# Binder design against a MoaD/ThiS family protein

The target is a MoaD/ThiS family protein from a Chloroflexota bacterium.

Target sequence: MTVSVRIPRVLRGHTDGQAIVQLQAANMAELLDSLYRDFPSLRESLGGGSEDVLKFTNFFINDTEVVERGGMAAELSDGDTVTILPSMAGGYR

Starting binder sequence: QNFSEKEKESEAKIIFKYIKKGLKNGMTPEEIAEFFVEIFDDEDFIELFEYAVKNEDFDENSELRRNEEKVLRFAKKYYKRRKRKKQ

Predicted structure:
């Protein structure tokens, strides 16, 4: 599944200035793994692996918050856009 | 400006979800605007925000509308400052 990942402005220092990156993943956990493989410094900024990341970072699959889709196990479809946003109650790095 | 119509609708829903969450959590419109300008690019985000307010399809009271207008006003001010610094 080819998925577009939208990177917030505050994190683009970790993605070589890219606002959108294209990744291959069938679900959110695979997407996170692919993201960290391509941009390792994002791991610290997003709060770590799948068990911890949602404490500090929200993900949207299109317009639906990932926690409403089963969390990091949520399935992705070809052409989906995943938006990465810091939590308003938590922090971002 | 590279948003499709589908992308504009998706981004608009996300924006309003975050405004409602911020207000519910006791954030001021100014604090919410500061959050948005740290996360989103300037002109594209303001355009999306204005699109969302004009095409809002859900029931609103006057206070929510006033808070949304305040968020937009503060965001525009903060983006103007940022544009001067981008160079």
């Amino acid at each position: 599944m080819t998925v577009s990942v939208r990177i917030p402005r505050v994190l683009r220092g970790h993605t070589d200035g890219q606002a959108i990156v294209q990744l291959q993943a069938a679900n959110m956990a695979e997407l996170l793994d692919s993201l960290y493989r391509d941009f390792p410094s994002l791991r610290e900024s997003l709060g770590g692996g799948s068990e911890d990341v949602l404490k500090f970072t929200n993900f949207f699959i299109n317009d639906t918050e990932v926690v409403e889709r089963g969390g990091m196990a949520a399935e992705l479809s070809d052409g989906d856009t995943v938006t990465i946003l810091p939590s308003m109650a938590g922090g971002y790095r | 400006q590279n948003f499709s119509e589908k992308e504009k609708e998706s981004e608009a829903k996300i924006i309003f979800k975050y405004i409602k969450k911020g207000l519910k959590n006791g954030m001021t419109p100014e604090e919410i605007a500061e959050f948005f300008v740290e996360i989103f690019d300037d002109e594209d985000f303001i355009e999306l925000f204005e699109y969302a307010v004009k095409n809002e399809d859900f029931d609103e009271n006057s206070e929510l509308r006033r808070n949304e207008e305040k968020v937009l006003r503060f965001a525009k001010k903060y983006y103007k400052r940022r544009k001067r610094k981008k160079q």

All structures here are computed, so every effect on binding is a prediction rather than a measurement.

## 1. Y18→M/I39→M

With Y18→M/I39→M in the starting binder, the complex is predicted to be more stable, and both changes are kept. In helix 1, M18 gives up the tyrosine's hydrogen bonds to target N58 and the P86 backbone but still lies against N58, F60, L85 and M88. In helix 2, M39 retains the isoleucine's contacts with target P8, R9, L85 and P86 and also reaches V10. Flexible methionines may suit this largely nonpolar surface, though neither can be credited separately.

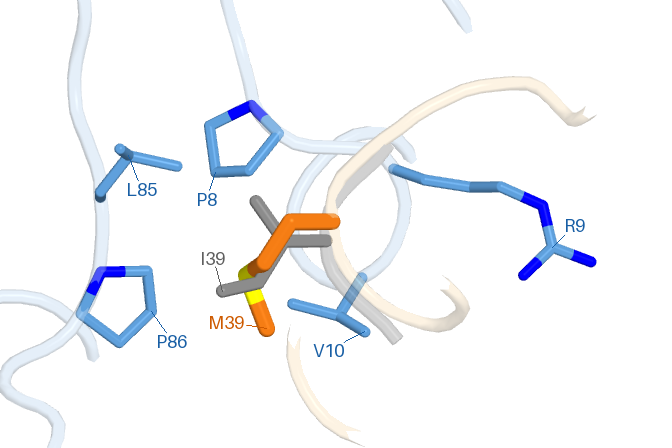
Binder change I39→M near target P8, R9, V10, L85 and P86, with the old side chain gray, the new one orange and target residues blue. Dashes in these pictures mark polar contacts in a single prediction; the text counts only contacts that most of the models share.

## 2. F35→Y

The F35→Y mutant is carried forward, as it is predicted to bind much better than the best design so far. This helix 2 ring still rests on target P86 and M88, loses touch with Y92, and now hydrogen-bonds to the P86 backbone. The added hydroxyl probably helps by satisfying a polar group amid nonpolar contacts. Elsewhere, binder E7 and D41 gain salt bridges to target R6 and R9, respectively.

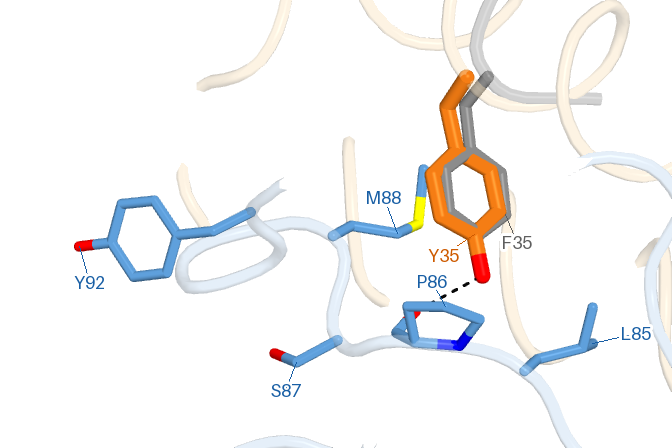
Binder change F35→Y beside target P86, M88 and Y92.

## 3. Y35→F/R82→K

Predicted binding after Y35→F/R82→K is far worse than that of the best design so far. F35 stays against target P86 and M88 but cannot make the backbone hydrogen bond, and binder E7 loses its salt bridge. In helix 4, K82 has no lasting target contact, whereas the arginine sat near the like charge of target R9. Given mutant 2, the missing hydroxyl is the likelier cause.

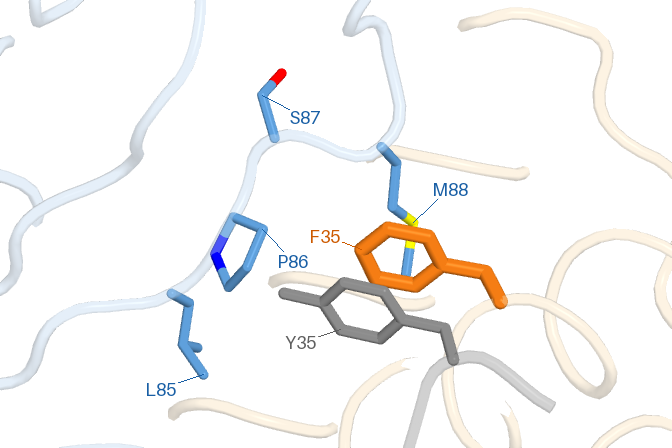
Binder change Y35→F beside target P86, S87 and M88.

## 4. E11→L/K21→R/Y78→E

Modelled with the target, E11→L/K21→R/Y78→E appears to be a stronger binder and becomes the best design so far. In helix 1, L11 still leans on target R6, without the glutamate's salt bridge to it or hydrogen bond to T83. R21, like the lysine, hydrogen-bonds to target N58 and pairs with E65. Position 78 in helix 4 makes no consistent contact either way. Binder V37 gains a backbone hydrogen bond to target R9, and E38 now touches V10, but the source of the improvement is unresolved.

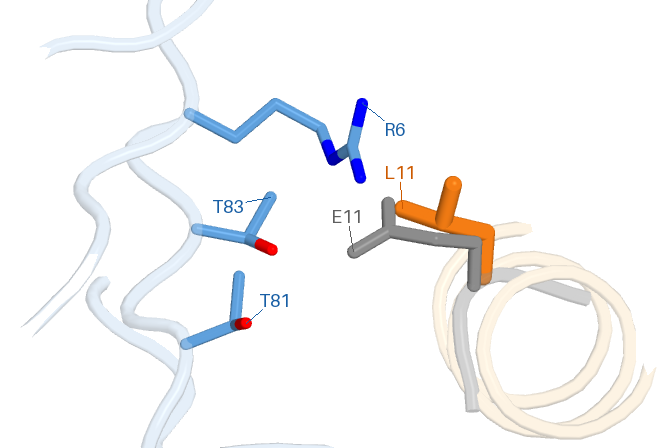
Binder change E11→L near target R6, T81 and T83.

## 5. G22→S/M27→V/E38→W

Carrying G22→S/M27→V/E38→W, the binder is expected to engage the target much less readily. Position 22 in helix 1 still only grazes target M88, and loop residue 27 still rests on it. In helix 2, W38 touches target V10, but the backbone hydrogen bond to V10 passes to binder M39, and binder V37 loses its bond to R9. The bulky indole may disturb this backbone pairing, although the other changes could contribute.

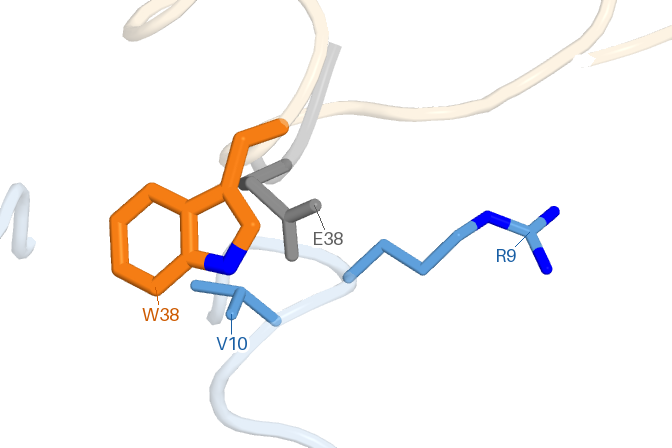
Binder change E38→W beside target R9 and V10.

## 6. S10→H/M18→H

If the binder acquires S10→H/M18→H, the complex is predicted to be less stable. In helix 1, H10 presses on target N62 and D63, which serine only brushed. H18 hydrogen-bonds to target N58 and meets F60, L85 and M88, while binder I14 loses contact with D63. The new contacts bring no net benefit, perhaps because a polar ring suits the hydrophobic site at 18 less well than methionine.

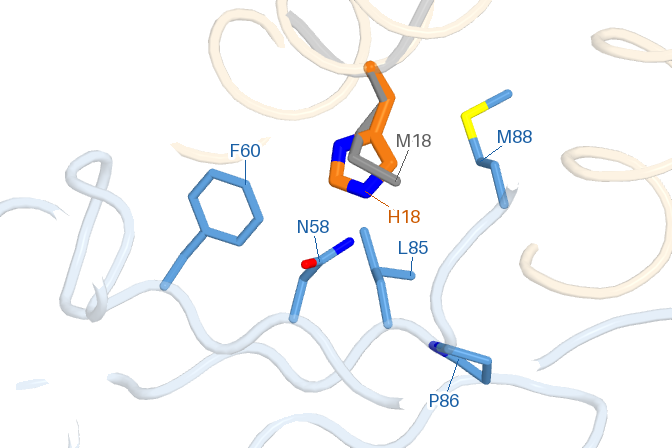
Binder change M18→H among target N58, F60, L85 and M88.

## 7. R21→F/Y35→V/E38→D

The R21→F/Y35→V/E38→D mutant is dropped, with a prediction of much weaker binding. F21 abandons the polar links to target N58 and E65 and lies against M88 and A89. The short V35 touches only target P86, without a hydrogen bond, while D38 preserves the glutamate's contacts with V10. Losing the polar anchors at 21 and 35 is a plausible explanation.

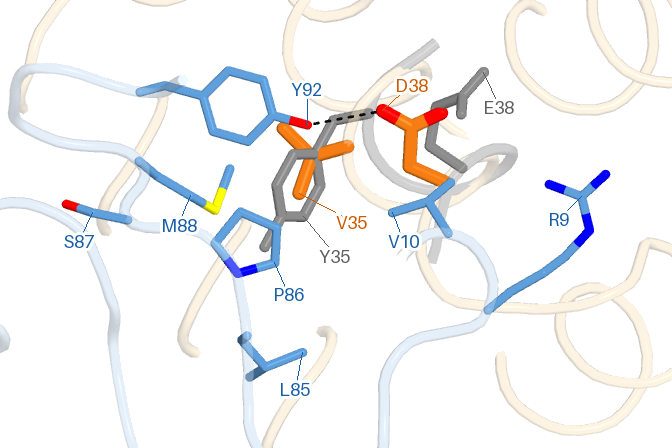
Binder changes E38→D and Y35→V near target V10, P86 and M88.

## 8. M39→F

Computed binding after M39→F falls far below that of the best design so far. F39 touches the same target residues, P8, V10, L85 and P86, and keeps the backbone hydrogen bond with R9, so the contacts do not explain the loss. A broad, rigid ring may fit poorly where a methionine can bend.

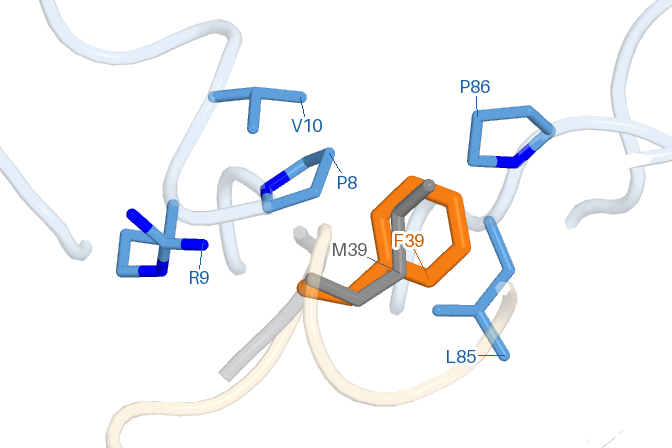
Binder change M39→F among target P8, R9, V10, L85 and P86.

## 9. L11→V

In the modelled complex, the L11→V mutant seems a weaker binder. Valine still meets target R6, and binder E38 loses its nonpolar contact with target V10. The shorter, β-branched side chain may cover the arginine less well, and it is generally less favorable in a helix than leucine.

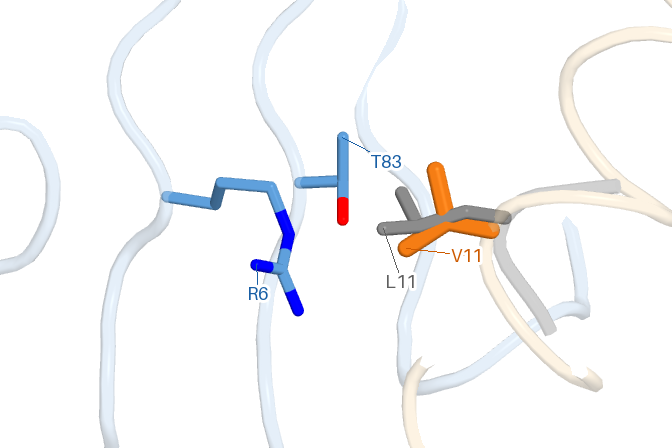
Binder change L11→V beside target R6 and T83.

## 10. E7→R/M18→F/E38→D

With E7→R/M18→F/E38→D, the binder is predicted to associate with the target much less readily. In helix 1, R7 replaces a salt bridge to target R6 with a nearby like charge. F18 keeps the methionine's contacts and adds target L85, while D38 holds on to V10 and adds Y92. Charge repulsion is the most evident suspect, but it is not tested alone.

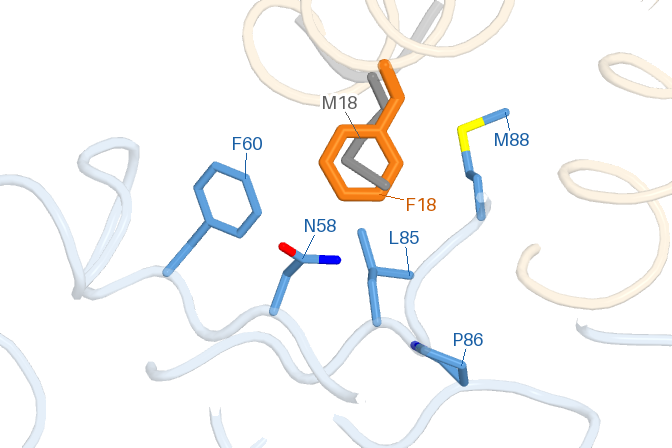
Binder change M18→F among target N58, F60, L85 and M88.

## 11. V37→L/M39→N

Assuming the binder takes on V37→L/M39→N, the computed complex is less stable. In helix 2, both positions keep their backbone hydrogen bonds to target R9. N39 still touches target P8, L85 and P86 but no longer reaches V10. A short polar amide probably suits these nonpolar neighbors poorly, and a new salt bridge from binder D42 to target R9 does not offset the loss.

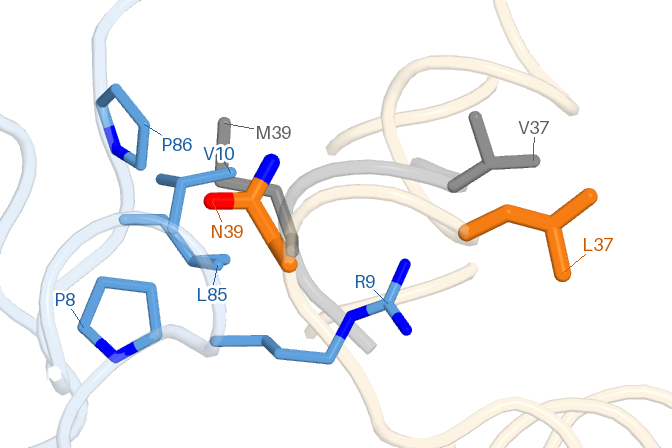
Binder changes M39→N and V37→L near target P8, R9, V10, L85 and P86.

## 12. Y35→W/F40→I

The Y35→W/F40→I mutant is set aside, as it is expected to bind worse. W35 still hydrogen-bonds to the target P86 backbone and touches M88, but its ring now lies against L85 instead of P86. Loop residue 40 only skims target R9 in either form. The hydrogen bond alone thus seems insufficient, and ring shape may matter too, though the change at 40 could share responsibility.

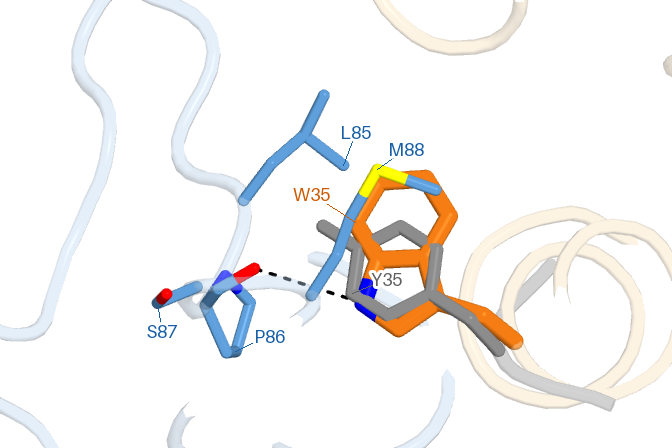
Binder change Y35→W beside target L85, P86 and M88.

## 13. E7→S/N25→D

Binding after E7→S/N25→D is predicted to be far poorer than that of the best design so far. S7 loses the salt bridge and hardly reaches target R6. At the end of helix 1, D25 gives up only a glancing contact with target G91. Together with mutant 10, this suggests that the negative charge at 7 is valuable, since a neutral replacement also accompanies a large loss.

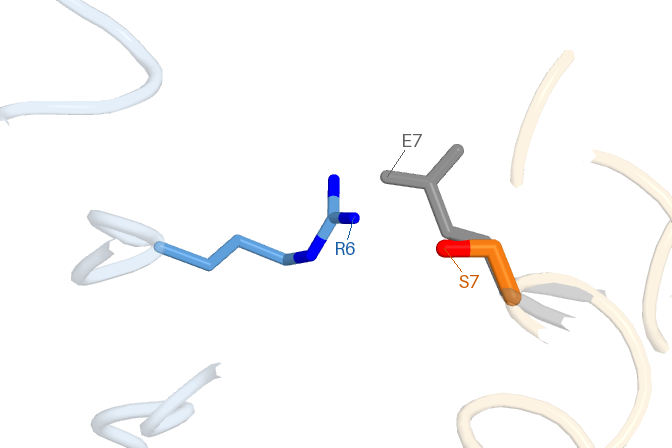
Binder change E7→S beside target R6.

## 14. F3→L/I14→F/R21→N

Modelled in complex, F3→L/I14→F/R21→N looks like a much weaker binder. The binder shifts on the target, with loop residue 3 still marginal to target R6. In helix 1, F14 keeps target F60 but trades D63 and T83 for N58 and L85. N21 loses the arginine's links to target N58 and E65, and binder L11 and K13 part from target R6 and D63, respectively. Extra bulk at 14 and lost reach at 21 may together displace the helix.

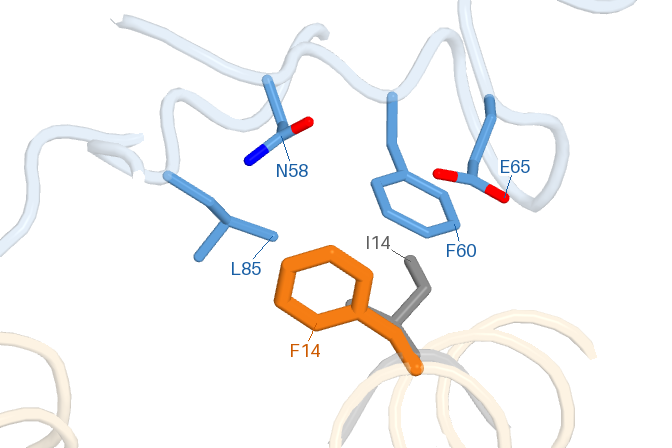
Binder change I14→F near target N58, F60, E65 and L85, with the old binder laid onto the new pose.

## 15. E38→D

Bearing E38→D, the binder is expected to bind about as before, and the change is not kept. D38 retains the backbone hydrogen bond with target V10 but exchanges nonpolar contact there for a hydrogen bond and contact with Y92. Either acid appears to serve, which points to the other changes as the cause of the losses in mutants 7 and 10.

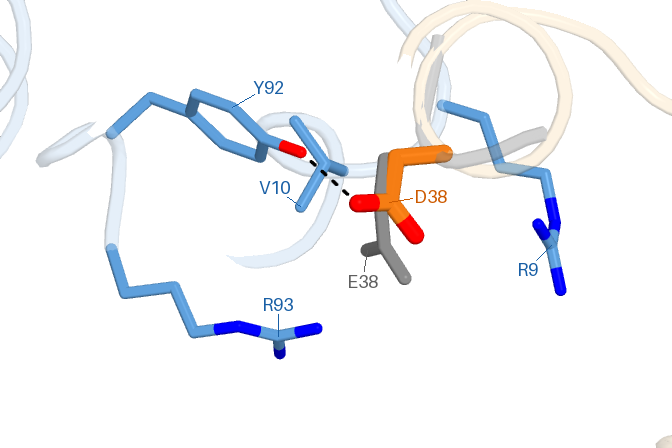
Binder change E38→D near target V10 and Y92.

## 16. L11→K/N25→L/M39→Q

Should the binder acquire L11→K/N25→L/M39→Q, the complex is predicted to be far less stable. K11 still touches target R6 but brings a like charge to it, and L25 brushes target M88 instead of G91. Q39 keeps target L85 and P86 while losing P8, V10 and the backbone hydrogen bond with R9. Repulsion at 11 and polarity at 39 are both plausible causes.

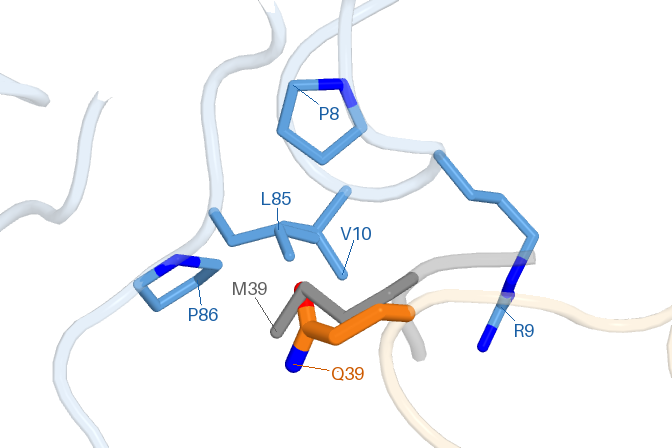
Binder change M39→Q among target P8, R9, V10, L85 and P86.

## Final design and what the target favors

The best design overall is mutant 4, which carries E11→L/Y18→M/K21→R/F35→Y/I39→M/Y78→E. It is predicted to bind far better than the starting design, and its interface is modelled with confidence.

Final binder sequence: QNFSEKEKESLAKIIFKMIKRGLKNGMTPEEIAEYFVEMFDDEDFIELFEYAVKNEDFDENSELRRNEEKVLRFAKKEYKRRKRKKQ

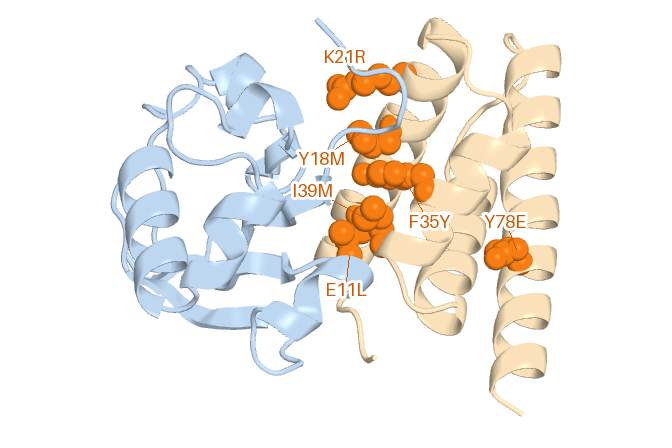
The whole final complex, with the target pale blue, the binder pale orange and side chains that differ from the start as orange spheres.

On binder helix 2, the predictions favor tyrosine at 35, which both covers target P86 and M88 and bonds to the P86 backbone. At 39 they favor flexible, nonpolar methionine against target P8, V10, L85 and P86. Positions 37 to 39 make backbone hydrogen bonds to target R9 and V10, and either acid is tolerated at 38.

On helix 1, they favor an acid at 7 and leucine at 11 beside target R6, isoleucine at 14 and methionine at 18 over F60, and a long basic side chain at 21 for N58 and E65. Most of these preferences rest on combined changes. Binder K13 and D41 pair with target D63 and R12, respectively, but are never varied.

The clearest changes to avoid are phenylalanine at 39, valine at 11 and loss of the hydroxyl at 35. Less directly, the predictions disfavor positive charge next to target R6, polar amides at 39, and bulky rings at 14 or 38.